Point mutations in a nanobody modelled against the acetolactate synthase small subunit

The starting design is a 113-residue nanobody (VHH) that sits against strands and an adjoining loop of the acetolactate synthase small subunit from Bacteroidota. The target sequence may represent one domain of that protein. All structures and effects described here come from computed predictions, not from measurements.

Target: MKEKRFKLSVFTENMPGMLSRITIIFTRRKINIESLNVSESEVKGISRFKIVVHTSEEQIIKITKQLEKQVDVLKANYYSESDMLLQGLEGTKFSKNTIN

Starting design: QVQLQESGGGLVQPGGSLRLSCAASGTGARIVIAGWYRQAPGKERELVASIIVKGDTDYAESVEGRFTISRDNVKNTLYLQMNSLKPEDTAMYYCRDELTESWGQGTQVTVSS

The predicted pose of the binder on its target:
Amino acid sequence: MKEKRFKLSVFTENMPGMLSRITIIFTRRKINIESLNVSESEVKGISRFKIVVHTSEEQIIKITKQLEKQVDVLKANYYSESDMLLQGLEGTKFSKNTIN
Amino acid sequence: QVQLQESGGGLVQPGGSLRLSCAASGTGARIVIAGWYRQAPGKERELVASIIVKGDTDYAESVEGRFTISRDNVKNTLYLQMNSLKPEDTAMYYCRDELTESWGQGTQVTVSS
């Protein structure tokens, strides 16, 4: 089974309990979250979750679909490691927006 | 998959007006949450105006009262009406679809005598 590093970018409305509702999707699948960063997006009222995991592409597709079915989740995008390099989504940029 | 194309930039005198357009195309192109950003030479890109799902708008303090963001859902186009332009507004202006994290190529706005 081939596992790869993926980055998910999940946009939500600012609602209580969103962190728990998002992370349980990974916990129930026994997928370890390598890193998680939560910040307000530049657009007011919208949160962005940046989640790095190692899993199969089959699993990331299922996770993305499940995330988009959650109430108050607006969009879930996933990128492979090569996509992150091509689109300029750099892991180091996210290190300065740590979770409090 | 979303492609954004800005237009409407140009050279204008202080006090003048410009209207920027951002046309979205491609599979699943529907502008719902979007913003206009600008980058002046030697400066970081900054958010100037944004619109969200419910149609609420937000503006940087430096442009509030002068700039108006709007959206045409039929044409799938984002607009920025820029009035009372100042030399400090000189920059490359970009639109962004926040949900797909897509950028346009930019359109130059130059405010000079």

Numbering runs sequentially along each chain and follows no antibody scheme. On the target's loop, Val43 is packed by the binder's Ile33 (CDR1), Ser50 and Ile52 (CDR2), and Glu98 (CDR3). Framework residues Tyr37 and Leu47 rest on target Glu42, and binder Asp58 forms a salt bridge with target Lys44. CDR3 reaches the strands through Leu99 and Glu101. Each mutant is compared with the parent sequence, meaning the best design at that point.

Following Ser50Gly in CDR2, predicted binding is reduced. Serine packs against target Val43, whereas the mutant cannot be placed on the target with confidence. Glycine removes the side chain and loosens the backbone, either of which could weaken this contact.

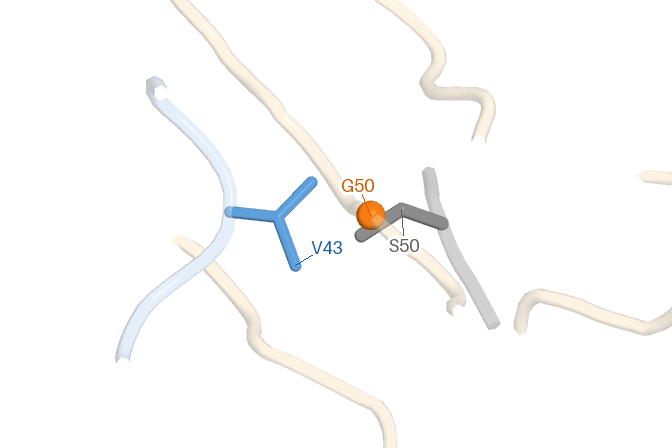
Ser50Gly beside target Val43, with the old side chain in gray, the new one in orange and target residues in blue. Throughout, dashed lines are the polar contacts of just the one model drawn; some don't hold up in repeat predictions, and the text doesn't count them.

Ile33Val in CDR1 pushes predicted binding upward. Both side chains pack against target Val43 and Ile46, so the contacts do not explain the gain. Valine keeps the branched, nonpolar character with one carbon fewer, and this mutant becomes the parent sequence.

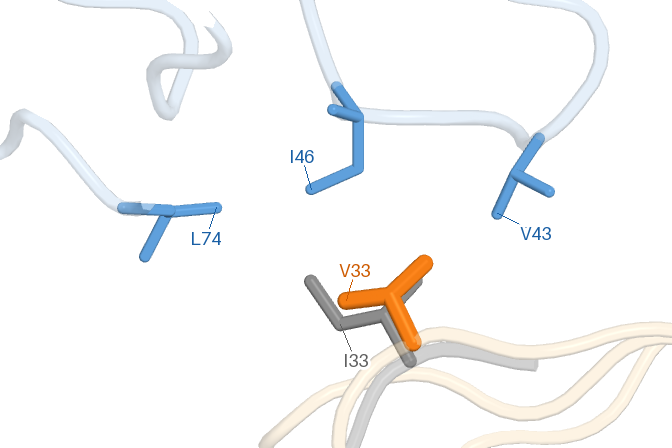
Ile33Val with target Val43, Ile46 and Leu74.

Applied to the parent sequence, Thr100Ile in CDR3 strongly disfavors binding in the prediction. Threonine only grazes target Lys75, Asn77 and Tyr79, and no reliable pose emerges with isoleucine. Exchanging a hydroxyl for more hydrocarbon may be a poor match for these neighbors, all of which carry polar groups.

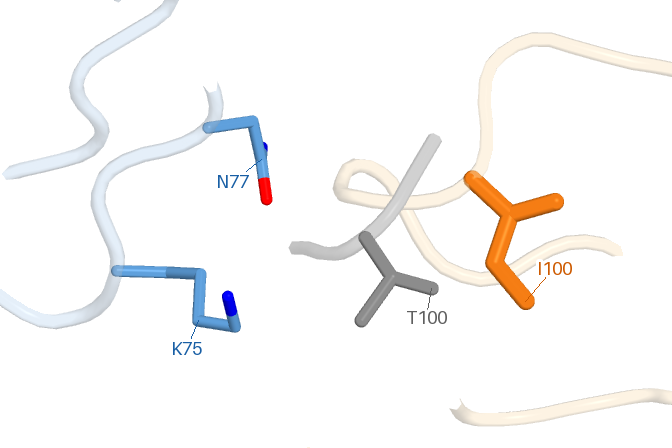
Thr100Ile laid onto the parent's pose, near target Lys75 and Asn77.

After Leu99Glu in CDR3, modelled binding is weaker. Leucine packs against target Phe11, Leu74 and Lys75, and its backbone hydrogen-bonds to target Asn77. The mutant's placement is uncertain. A carboxylate is probably costly to bury against the phenylalanine and leucine, even with a lysine nearby.

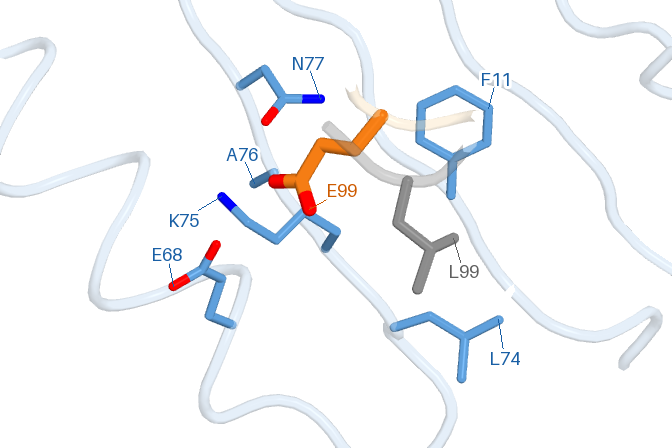
Leu99Glu laid onto the parent's pose, among target Phe11, Glu68, Leu74, Lys75, Ala76 and Asn77.

Ser50Glu drives predicted binding sharply downward. The serine's contact with target Val43 gives way to a complex with no dependable arrangement. A long, charged side chain may crowd the valine or be repelled by target Glu42. Together with the glycine result, this suggests a site suited to a small side chain.

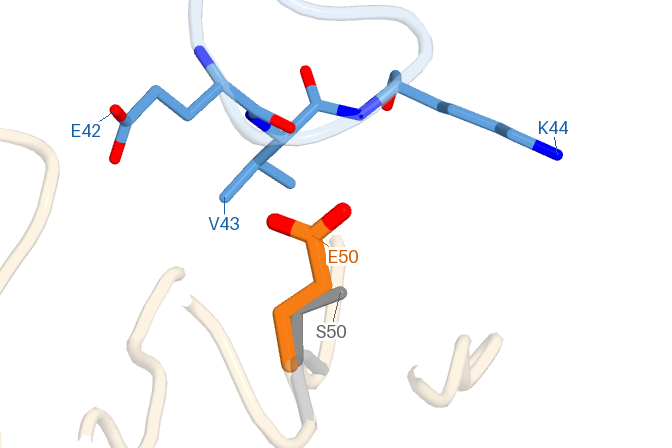
Ser50Glu laid onto the parent's pose, beside target Glu42, Val43 and Lys44.

Introduced into the parent sequence, Glu101Gly in CDR3 heavily disfavors predicted binding. In the parent, the glutamate hydrogen-bonds to target Ser9 and Tyr79, packs against Phe11 and forms a salt bridge with Arg48. Glycine has no side chain to supply these interactions, which plausibly explains why the mutant finds no convincing pose.

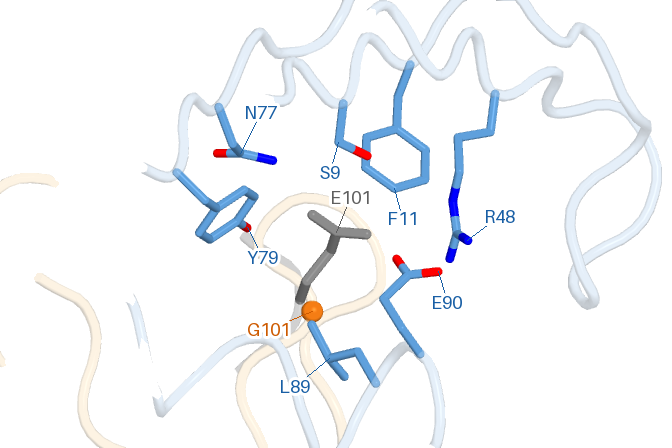
Glu101Gly laid onto the parent's pose, with target Ser9, Phe11, Arg48, Asn77, Tyr79, Leu89 and Glu90.

Following Thr100Asn, predicted binding is enhanced. Where threonine made only glancing contact, asparagine hydrogen-bonds to target Lys75. The pose shifts, and binder Glu101 gains a hydrogen bond to target Asn77. The amide appears to suit this polar spot as isoleucine did not, although the benefit may also come from its neighbor's new bond. The parent sequence now carries Ile33Val and Thr100Asn.

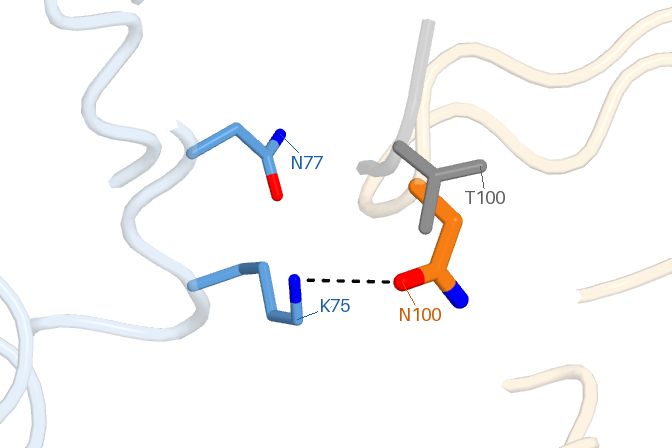
Thr100Asn with target Lys75 and Asn77.

Asp58Tyr in CDR2 moves computed binding downward. In this parent the aspartate only brushes target Lys44. Tyrosine packs against that lysine, but binder Leu47 loses its contact with target Glu42. The added packing may not make up for that loss or for the removal of a negative charge near the lysine.

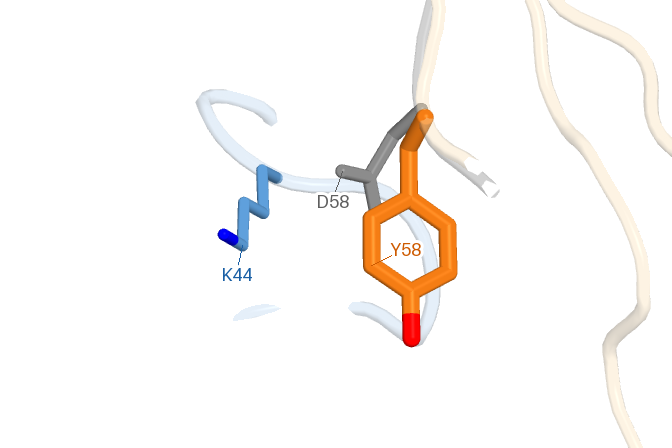
Asp58Tyr beside target Lys44.

Applied to the parent sequence, Glu101Lys is predicted to disfavor binding severely. The glutamate now hydrogen-bonds to target Ser9, Asn77 and Tyr79, while still contacting Phe11 and pairing with Arg48. With lysine, the binder has no trustworthy placement. Charge reversal would set a cation beside the target's arginine and remove the hydrogen-bond acceptors.

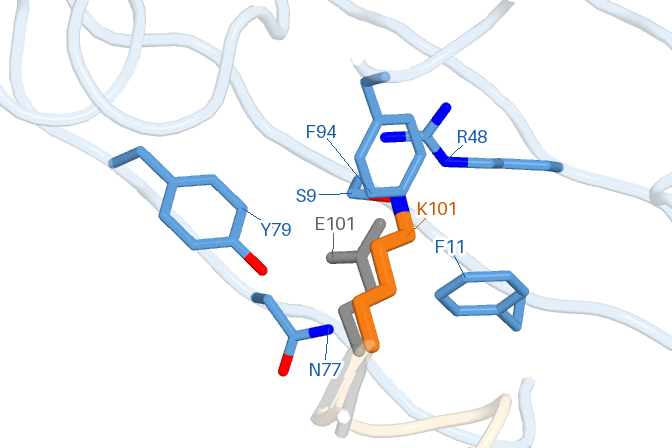
Glu101Lys laid onto the parent's pose, with target Ser9, Phe11, Arg48, Asn77, Tyr79 and Phe94.

With Glu101Asn, modelled binding is greatly reduced. Asparagine holds no consistent contact with the target, and the pose shifts. Binder Arg96 gains a salt bridge with target Glu42, but binder Leu47 leaves that residue and the backbone of Leu99 loses its bond to target Asn77. Polarity alone seems insufficient, since this shorter, neutral side chain lacks both the reach and the charge of glutamate.

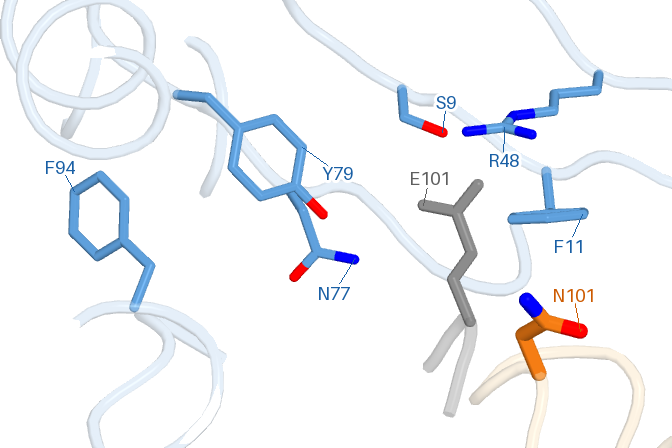
Glu101Asn with target Ser9, Phe11, Arg48, Asn77, Tyr79 and Phe94.

Leu99Met sends predicted binding steeply downward. Methionine retains leucine's packing against target Phe11, Leu74 and Lys75, as well as the backbone bond to Asn77. However, the pose shifts and binder Val53 loses contact with target Leu74. These changes hardly account for so large a drop, though a flexible, unbranched chain may fit the site less closely than leucine.

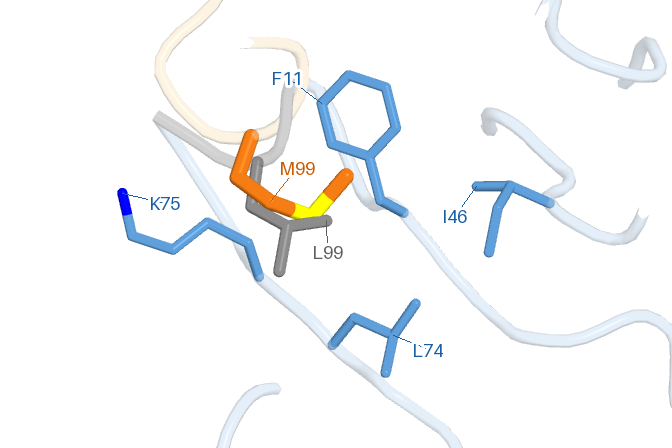
Leu99Met with target Phe11, Ile46, Leu74 and Lys75.

In the parent sequence, Glu98Val in CDR3 favors predicted binding. Glutamate packs against target Val43, whereas valine packs against target Phe11 and Glu42. Binder Arg96 gains packing and a salt bridge with Glu42, while binder Val33 and Leu47 lose their contacts with target Val43 and Glu42, respectively. Valine probably offers the aromatic ring a better surface, and removing an acid near Glu42 may help the arginine pair with it. The mutation joins Ile33Val and Thr100Asn in the parent sequence.

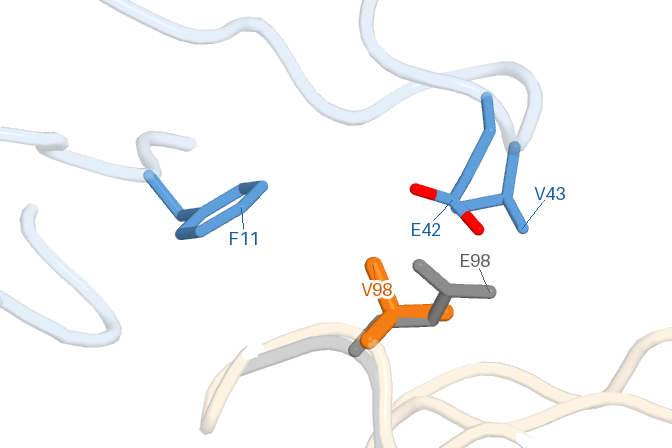
Glu98Val with target Phe11, Glu42 and Val43.

Following Asp58Glu, predicted binding is essentially unaltered. In the current parent, aspartate both packs against target Lys44 and forms a salt bridge with it. Glutamate keeps the salt bridge without the packing, suggesting that charge matters more here than length. The parent retains aspartate.

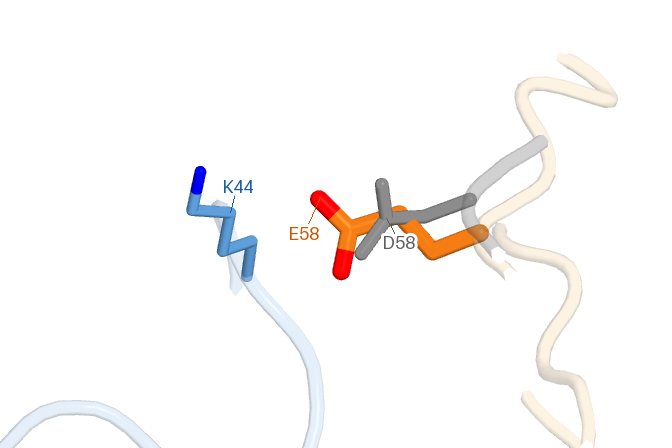
Asp58Glu beside target Lys44.

Leu99Thr pushes modelled binding far downward. Threonine keeps the packing on target Phe11 and Lys75 and the backbone bond to Asn77, but no longer touches Leu74. The pose shifts, and binder Val33 regains target Val43. The shorter, more polar side chain probably underfills the site. Since methionine reaches Leu74 and also fares poorly, leucine's particular shape appears to matter.

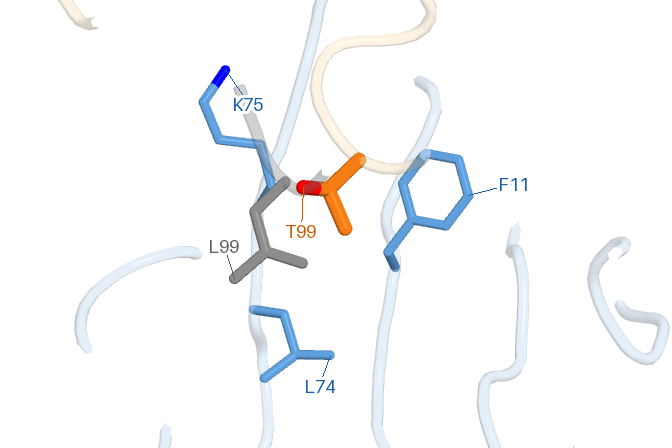
Leu99Thr with target Phe11, Leu74 and Lys75.

Applied to the parent sequence that now includes Asn100 and Val98, Glu101Gly strongly disfavors predicted binding. The glutamate's polar network and its packing on target Phe11 and Tyr79 disappear, and glycine makes no lasting contact. Elsewhere in CDR3, Arg96 and Val98 lose packing on target Glu42 and Phe11, respectively, and Leu99 loses its backbone bond to target Asn77. Binder Val33, Ile52 and Lys54 gain contacts with target Val43, Ile46 and Glu13, in that order, but these do not compensate. The glutamate seems to hold much of CDR3 in place.

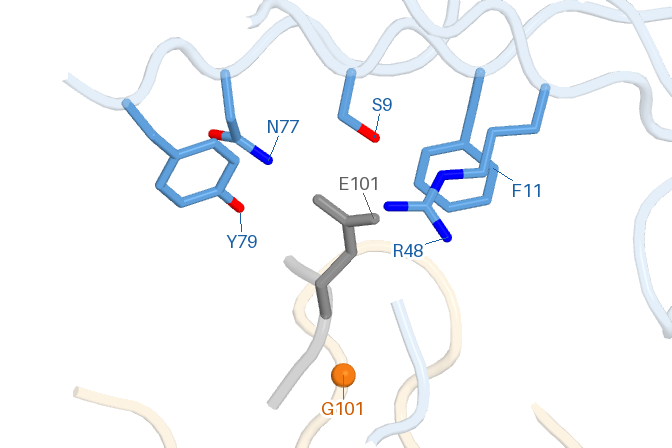
Glu101Gly with target Ser9, Phe11, Arg48, Asn77 and Tyr79.

After Glu101Leu, computed binding is much weaker. Leucine preserves the packing on target Phe11 and Tyr79, and binder Val33 regains target Val43, but the side-chain hydrogen bonds and the salt bridge with target Arg48 are gone. Because the packing survives, the result points to the carboxylate as glutamate's main contribution.

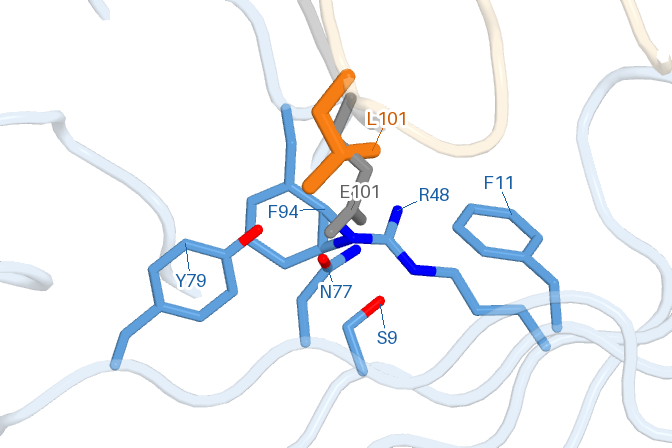
Glu101Leu with target Ser9, Phe11, Arg48, Asn77, Tyr79 and Phe94.

The best design overall carries Ile33Val, Glu98Val and Thr100Asn. It is predicted to bind far better than the starting design, with moderate confidence in the modelled interface.

Final design: QVQLQESGGGLVQPGGSLRLSCAASGTGARIVVAGWYRQAPGKERELVASIIVKGDTDYAESVEGRFTISRDNVKNTLYLQMNSLKPEDTAMYYCRDVLNESWGQGTQVTVSS

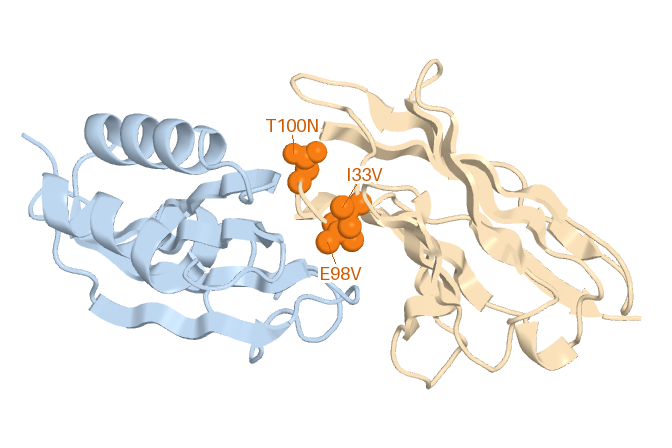
The whole final complex, with the target in pale blue, the binder in pale orange and the side chains that differ from the start as orange spheres.

For this target, the predictions favor a CDR3 that combines close nonpolar packing with well-placed polar groups. Binder position 101 calls for glutamate, which pairs with target Arg48 and hydrogen-bonds to Ser9, Asn77 and Tyr79. Position 99 calls for leucine against target Phe11, Leu74 and Lys75, with its backbone bonded to Asn77. Beside it, the models prefer valine at 98 against target Phe11 and Glu42, and asparagine at 100 bonded to target Lys75. Around the target's loop, they favor serine at 50 against Val43, an acid of either length at 58 for Lys44, and valine over isoleucine at 33. Binder Tyr37 and Arg96 on target Glu42, Ile52 on Val43 and Val53 on Leu74 complete the interface, but are untested by mutation.

The predictions argue against removing or reversing the charge at 101, and against replacing Leu99, even with the similarly nonpolar methionine. They also disfavor isoleucine at 100, glycine or glutamate at 50, and tyrosine at 58.